# A nanobody against ribosomal silencing factor RsfS

A tryptophan on a β-strand, flanked by loops and helices, marks this site on RsfS from Aeromonadales. However plausible, the structures and binding effects described here are computed, not measured.

Target: MIINTTNEFDTTAKLQEAAIRSLESSKALDIIAIDVKEHSSITDTMLICTGTSNRHVCAIADRLVDYLAKHGIHGVEVDGTAEGKWVLADLGNVMVHIMQDEARQRYQLENLYRCMAAGIDEQ

Starting nanobody: QVKLEESGGGLVQAGRSLRLSCAASEHSSRPIQMGWFRQAPGKERESVAVILLVLDYPSYADSVKGRFTISRDNAKKTLYLQMNSLKPEDTAVYYCAAETINNPDEYSWGQGTQVTVSS

Here is the predicted structure of the unmutated complex.
Amino acid sequence: MIINTTNEFDTTAKLQEAAIRSLESSKALDIIAIDVKEHSSITDTMLICTGTSNRHVCAIADRLVDYLAKHGIHGVEVDGTAEGKWVLADLGNVMVHIMQDEARQRYQLENLYRCMAAGIDEQ
Amino acid sequence: QVKLEESGGGLVQAGRSLRLSCAASEHSSRPIQMGWFRQAPGKERESVAVILLVLDYPSYADSVKGRFTISRDNAKKTLYLQMNSLKPEDTAVYYCAAETINNPDEYSWGQGTQVTVSS
């Protein structure tokens, strides 16, 4: 048997799955994973979810950082915690957007990416 | 808050090019969107080019598509607007603007730089 003791998060798919598990345990809403590799130079996957308040958004982010640190992933950069309207956690190949509903509806990241990937002019 | 400083404006003949620069302060929070706006005398301020940085996705006003290019140098934290094939109608004060992740519904504005295109 090949012991599957490879680094638990050594692929984008494994990292994405771990991040989603953490978001679910923190009761994040409306979790969406978008493979952006083909049309993004920034990351391979966008994870987008909703928090119900600034405290919830920040708690989701804190728990994600803690979870990843317990599994050997350190130095995750987190931005946006001062206001908690939109928090971005940069996992490298996975970018996690934790947004209150107002910010999520304003920026429409998932719709914008789909239009970009399909070659549809939004204007 | 983010502090924005524009440069590169001036007087130029129609058909020529200018490049505007906008430096963002080191103390700013992560920018999520940046752009260039302009205001000609007697007109409302209008969007020229905006880039959504989280997707690296630019948008342009119809009047400048194909002539202007917005870009950013992340290492220098500088936003650029390359303006080619300039027309007298492009004469305006050009403003750099940014939204940061901590204030996502509010633009911060630079002081503006004058661009004058003579025929």

Numbering is sequential along each chain, not by an antibody scheme. Mutations are always in the binder, and each candidate is built from and compared with the best so far, the working design.

## The aromatic patch and its neighbours

The first candidate carries p.Ile32Asp in CDR1, where isoleucine rests against target Trp86 and Tyr107. It is predicted to perform far worse than the starting design. No reliable pose emerges, probably because burying a carboxylate against these rings is costly.

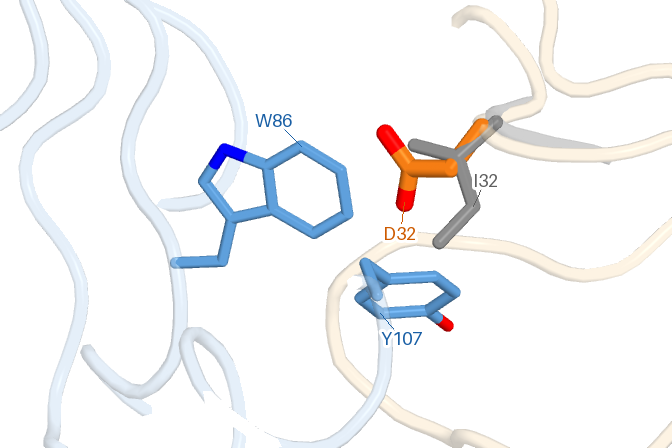
p.Ile32Asp beside target Trp86 and Tyr107, with the old side chain gray, the new one orange and target residues blue. Throughout, dashed lines are the polar contacts of just the one model drawn; the text goes by what most predictions agree on, which may be fewer bonds.

Next, p.Leu55Val (CDR2) accompanies p.Asn102Tyr (CDR3). The leucine contacts target Met46, Leu109 and Leu112, and the asparagine meets Gly80. Computed binding is much weaker. The complex cannot be modelled confidently; valine may lack reach, or tyrosine may crowd the target loop.

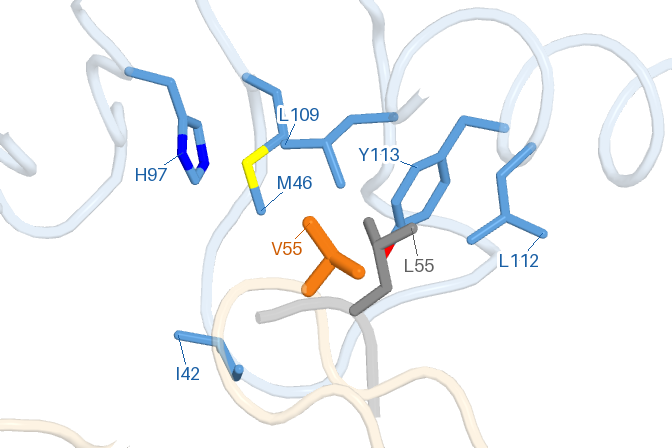
p.Leu55Val near target Met46, Leu109 and Leu112.

In CDR3, p.Asn102His and p.Pro104Asn alter the Gly80 contact and a proline that lies against target Lys85 and Tyr107, hydrogen-bonding to the latter through its backbone. The pair is predicted to be very harmful to binding. With the placement uncertain, a loop loosened by losing proline is only one possible cause.

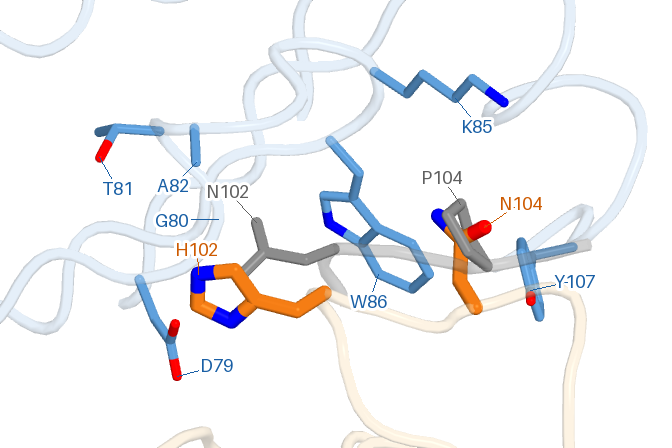
p.Pro104Asn and p.Asn102His near target Gly80, Lys85 and Tyr107.

Another candidate combines p.Tyr57Gly, removing a CDR2 ring from target Leu112 and Met116, with p.Asn102Arg opposite Gly80. The modelled binder ends up binding far worse. Again there is no dependable pose. Glycine presumably leaves hydrophobic surface uncovered, though all the position 102 replacements so far are also bulkier than asparagine.

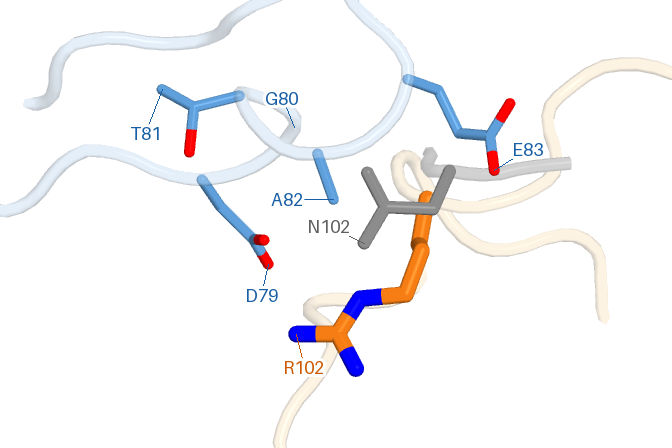
p.Asn102Arg beside the target stretch from Asp79 to Glu83.

## The helical face

In p.Leu52Tyr with p.Asp105Tyr, the outgoing CDR2 leucine only grazes target Tyr107, Leu109 and Leu112, while the CDR3 aspartate contacts Arg106. All told, this candidate is predicted to bind more strongly, and it becomes the working design. Binder Tyr52 reaches target Leu112 and Glu122, and Tyr105 spreads over Lys85, Glu102, Ala103, Arg106 and Tyr107. Broader coverage plausibly helps, though neither ring can be credited alone.

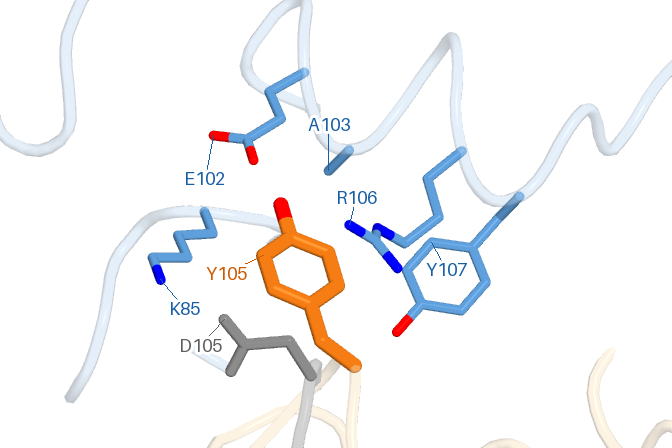
p.Asp105Tyr among target Lys85, Glu102, Ala103, Arg106 and Tyr107.

Then come p.Pro58Thr, in CDR2 at the fringe of target Asp121, and p.Tyr107Lys, at the binder's own CDR3 Tyr107, which has no steady target contact. The candidate performs better in the prediction, and both mutations are carried forward. Thr58 remains peripheral and Lys107 sits near the like-charged target Arg106, so their contacts do not explain the gain. It may be indirect: binder Tyr52 and Tyr57 add hydrogen bonds to target Glu122, and Glu99 forms a salt bridge with Arg106.

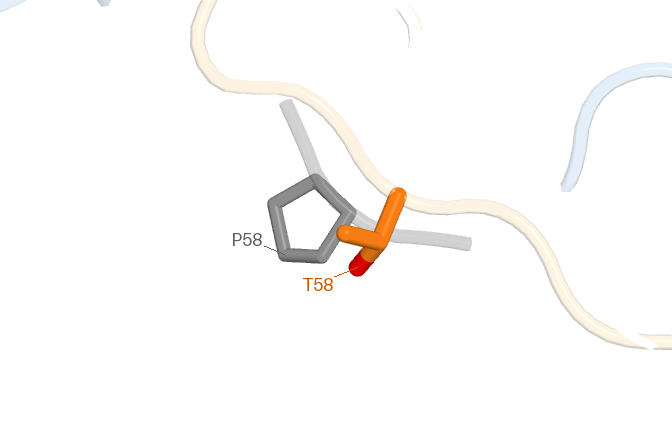
p.Pro58Thr, with no target residue close enough to draw.

## From the strand to the tail

The pair p.Gln33Ile and p.Ile101Ala replaces a CDR1 glutamine that brushes target Tyr107 and a CDR3 isoleucine bedded on Asp79, Gly80, Trp86, Val87 and Leu88. The calculation gives much weaker binding. Ile33 settles against target Tyr107, but Ala101 scarcely reaches the strand, the likelier source of the loss.

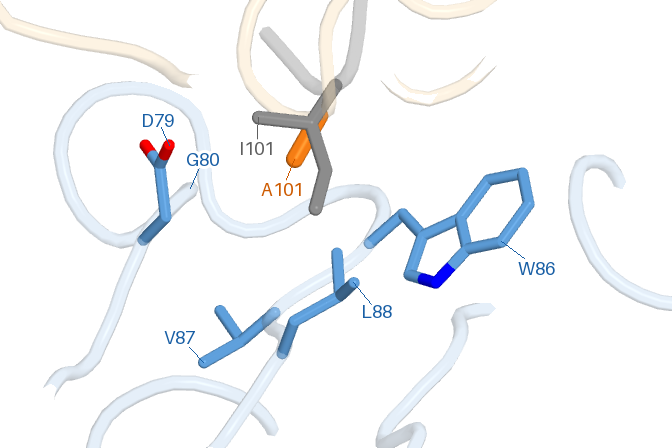
p.Ile101Ala opposite target Asp79, Gly80, Trp86, Val87 and Leu88.

With p.Tyr52Leu and p.Glu99Gln, the changes fall on a tyrosine touching target Leu112 and Glu122 and a CDR3 glutamate bonded to Arg106 and Tyr107. They are predicted to be inconsequential, so the working design stands. Leu52 contacts target Tyr107, and Gln99 keeps the hydrogen bond to it. Neither the tyrosine's Glu122 contact nor the salt bridge appears essential.

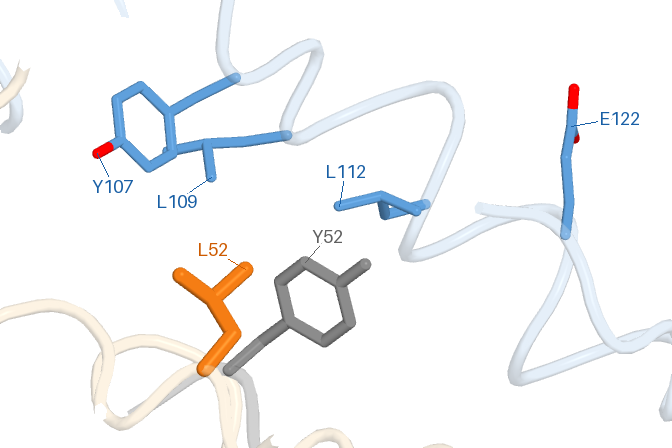
p.Tyr52Leu near target Tyr107, Leu109, Leu112 and Glu122.

On its own, p.Leu55Ser replaces a leucine now nestled among target Met46, Leu112, Tyr113 and Met116. The binder is expected to bind worse. Serine retains only Tyr113, and seems too small and polar for this hydrophobic pocket.

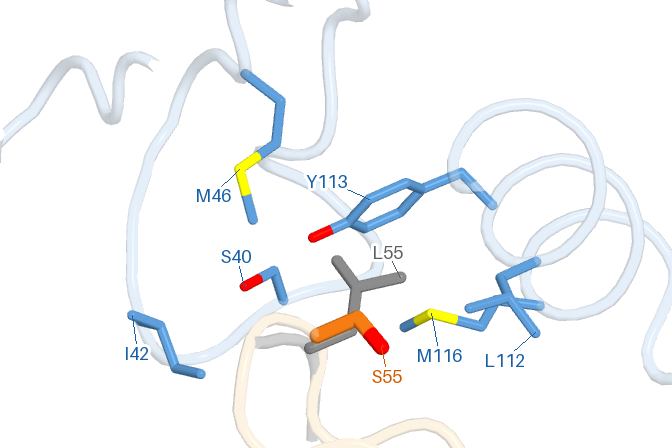
p.Leu55Ser among target Met46, Leu112, Tyr113 and Met116.

The next candidate joins p.Asp56Asn, in CDR2 against target Ile42, with p.Tyr105Asp, which withdraws the ring from Lys85, Glu102 and Ala103. Overall, it is predicted to bind much as before and is not adopted. Asn56 keeps Ile42, while Asp105 forms a salt bridge with Lys85, although near the like-charged Glu102. That bridge may offset the lost packing.

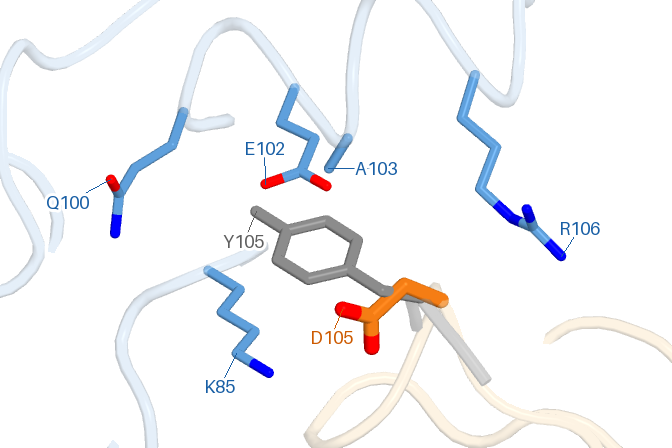
p.Tyr105Asp near target Lys85, Glu102, Ala103 and Arg106.

In p.Ile101Trp with p.Tyr105Phe, the isoleucine on the Trp86 strand grows and the tyrosine beside target Glu102 loses its hydroxyl. Modelled performance falls far below the working design's. Phe105 preserves the ring's contacts, whereas Trp101 loses target Gly80 and Val87, and neighbouring Asn102 lets go of Gly80 and Glu83. The indole probably fits poorly and displaces CDR3.

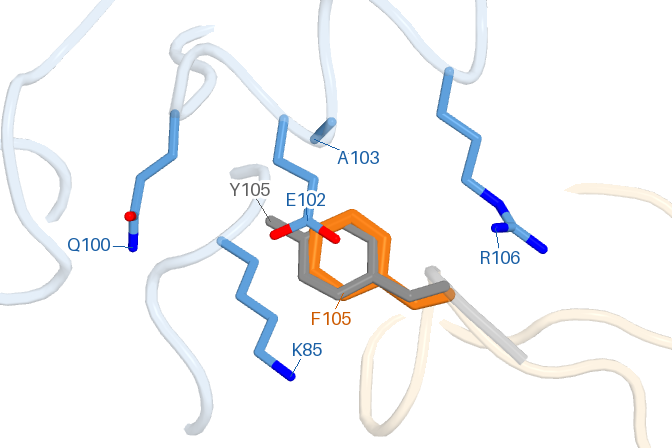
p.Tyr105Phe near target Lys85, Glu102, Ala103 and Arg106.

The single mutation p.Glu99Pro removes the glutamate that bonds to target Arg106 and Tyr107. Computed binding is weaker. Proline hardly meets Tyr107, and binder Pro104 loses a backbone hydrogen bond to Arg106. Since glutamine appears tolerated, the lost hydrogen bonds or a constrained backbone are likelier causes than the lost charge.

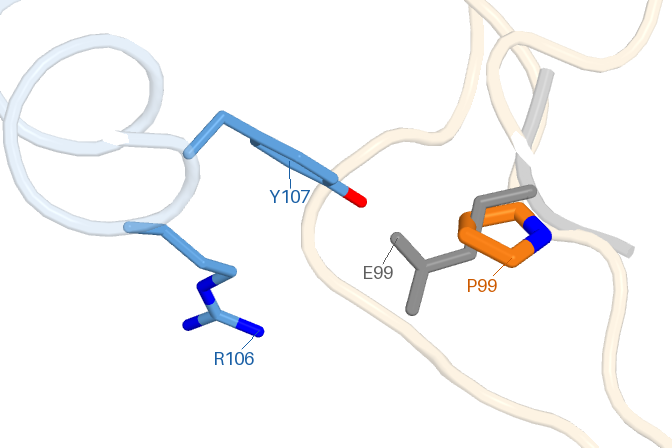
p.Glu99Pro beside target Arg106 and Tyr107.

Another pairing, p.Ile101Ala with p.Tyr105Phe, revisits the contacts with the target's Trp86 strand and Glu102 helix. It is predicted to harm binding severely. Phe105 still packs, though without the backbone hydrogen bond to Arg106, and Ala101 again falls short of the strand. Position 101 is never changed alone, but every candidate altering it suffers a large predicted loss, suggesting a need for isoleucine's size and shape.

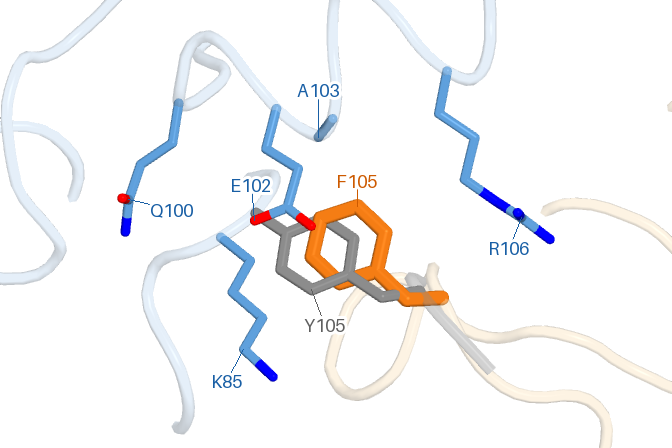
p.Tyr105Phe with target Lys85, Gln100, Glu102, Ala103 and Arg106.

## Around the target's Tyr107

By itself, p.Gln33Arg lengthens the CDR1 side chain that only skims target Tyr107. The modelled binder ends up binding better, and this becomes the working design. Arginine lies against the ring, possibly adding a cation–π interaction, and the gain comes despite lost contacts with target Trp86 and Asp121 elsewhere.

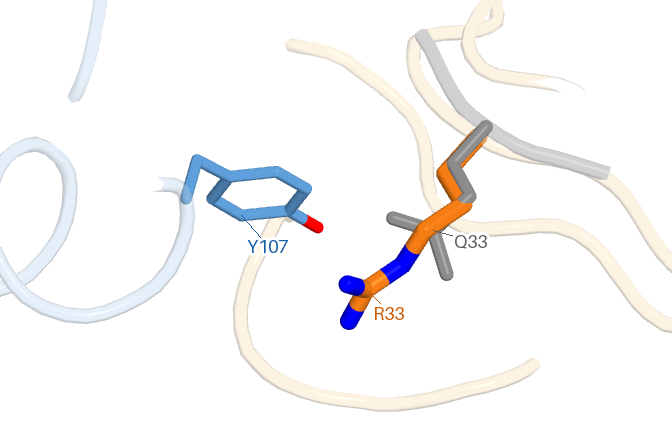
p.Gln33Arg beside target Tyr107.

Next are p.Tyr52Phe, at a ring now on target Tyr107 and Leu112, and p.Asn102Arg, at an asparagine that touches Gly80 and hydrogen-bonds to the Glu83 backbone. Taken together, they are predicted to weaken binding. Phe52 keeps only Leu112; Arg102 contacts Glu83 but gives up both Gly80 and the hydrogen bond. The target loop may prefer a compact partner, although either mutation could be responsible.

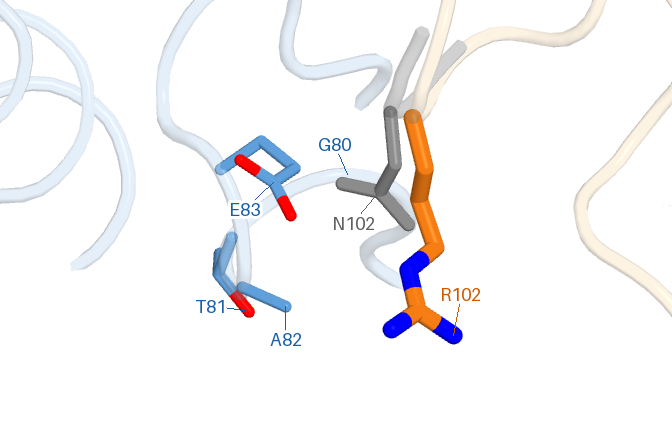
p.Asn102Arg near target Gly80, Thr81, Ala82 and Glu83.

In p.Glu99Gln with p.Tyr105Val, the glutamate by now barely reaches target Tyr107, while the tyrosine covers Lys85, Glu102, Ala103 and Arg106. Predicted performance is on par with the working design, which stays. Gln99 hydrogen-bonds to target Tyr107, and Val105 retains only Glu102. New bonds from binder Ser59 and Tyr60 to target Glu122 and Asp121 may compensate.

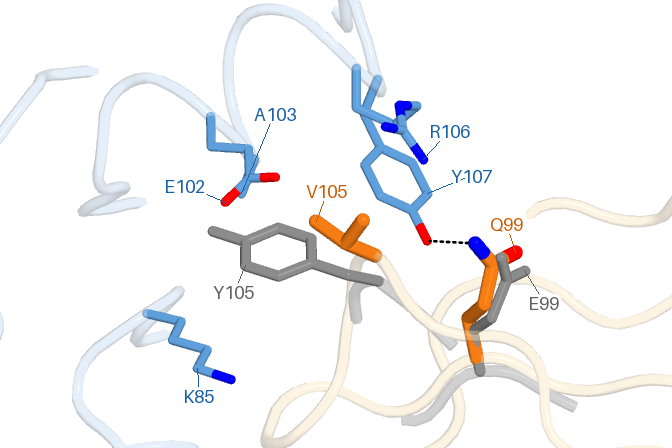
p.Tyr105Val and p.Glu99Gln near target Glu102, Arg106 and Tyr107.

The pair p.Arg30His and p.Leu55Tyr changes a CDR1 arginine that rests on target Leu88 and forms a salt bridge with Asp79, plus the leucine against Met46, Leu112 and Tyr113. Computed binding comes out weaker. His30 touches Asp79 without the bridge, Tyr55 misses Leu112, and binder Asp56 releases Ser41 and Ile42. Lost charge pairing and an oversized pocket residue are both plausible causes.

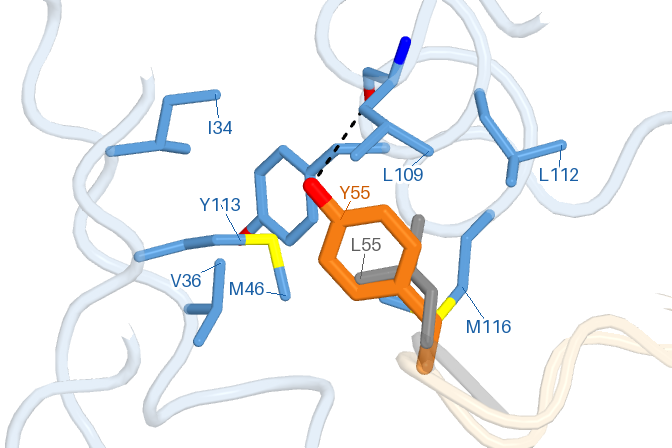
p.Leu55Tyr among target Met46, Leu112, Tyr113 and Met116.

## What this target wants

The best design carries p.Gln33Arg, p.Leu52Tyr, p.Pro58Thr, p.Asp105Tyr and p.Tyr107Lys. It is predicted to bind far better than the start, through a confidently modelled interface.

Final nanobody: QVKLEESGGGLVQAGRSLRLSCAASEHSSRPIRMGWFRQAPGKERESVAVIYLVLDYTSYADSVKGRFTISRDNAKKTLYLQMNSLKPEDTAVYYCAAETINNPYEKSWGQGTQVTVSS

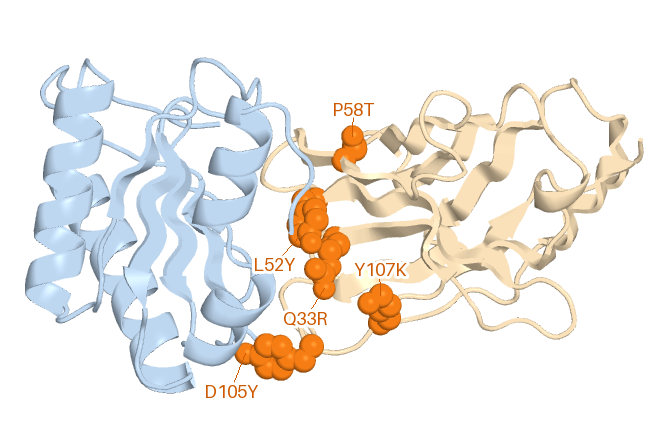
The whole final complex, target pale blue and binder pale orange, with side chains that differ from the start as orange spheres.

The predictions favor medium-sized aliphatic side chains at the core: binder Ile32 on target Trp86 and Tyr107, Ile101 along the Trp86 strand, and Leu55 among Met46, Leu112 and Tyr113. Beside them, binder Arg33 suits the target's Tyr107 ring.

On evidence from paired mutations only, they also favor keeping binder Arg30 opposite target Asp79, a compact Asn102 at the Gly80 loop, Pro104 against Lys85 and Tyr107, and aromatic Tyr57 over Leu112 and Met116. Binder positions 52 and 105 look more forgiving, and 99 appears to accept glutamate or glutamine.

The models argue against an acid at binder position 32, a small polar residue at 55, proline at 99 and, less directly, anything much smaller or larger than isoleucine at 101.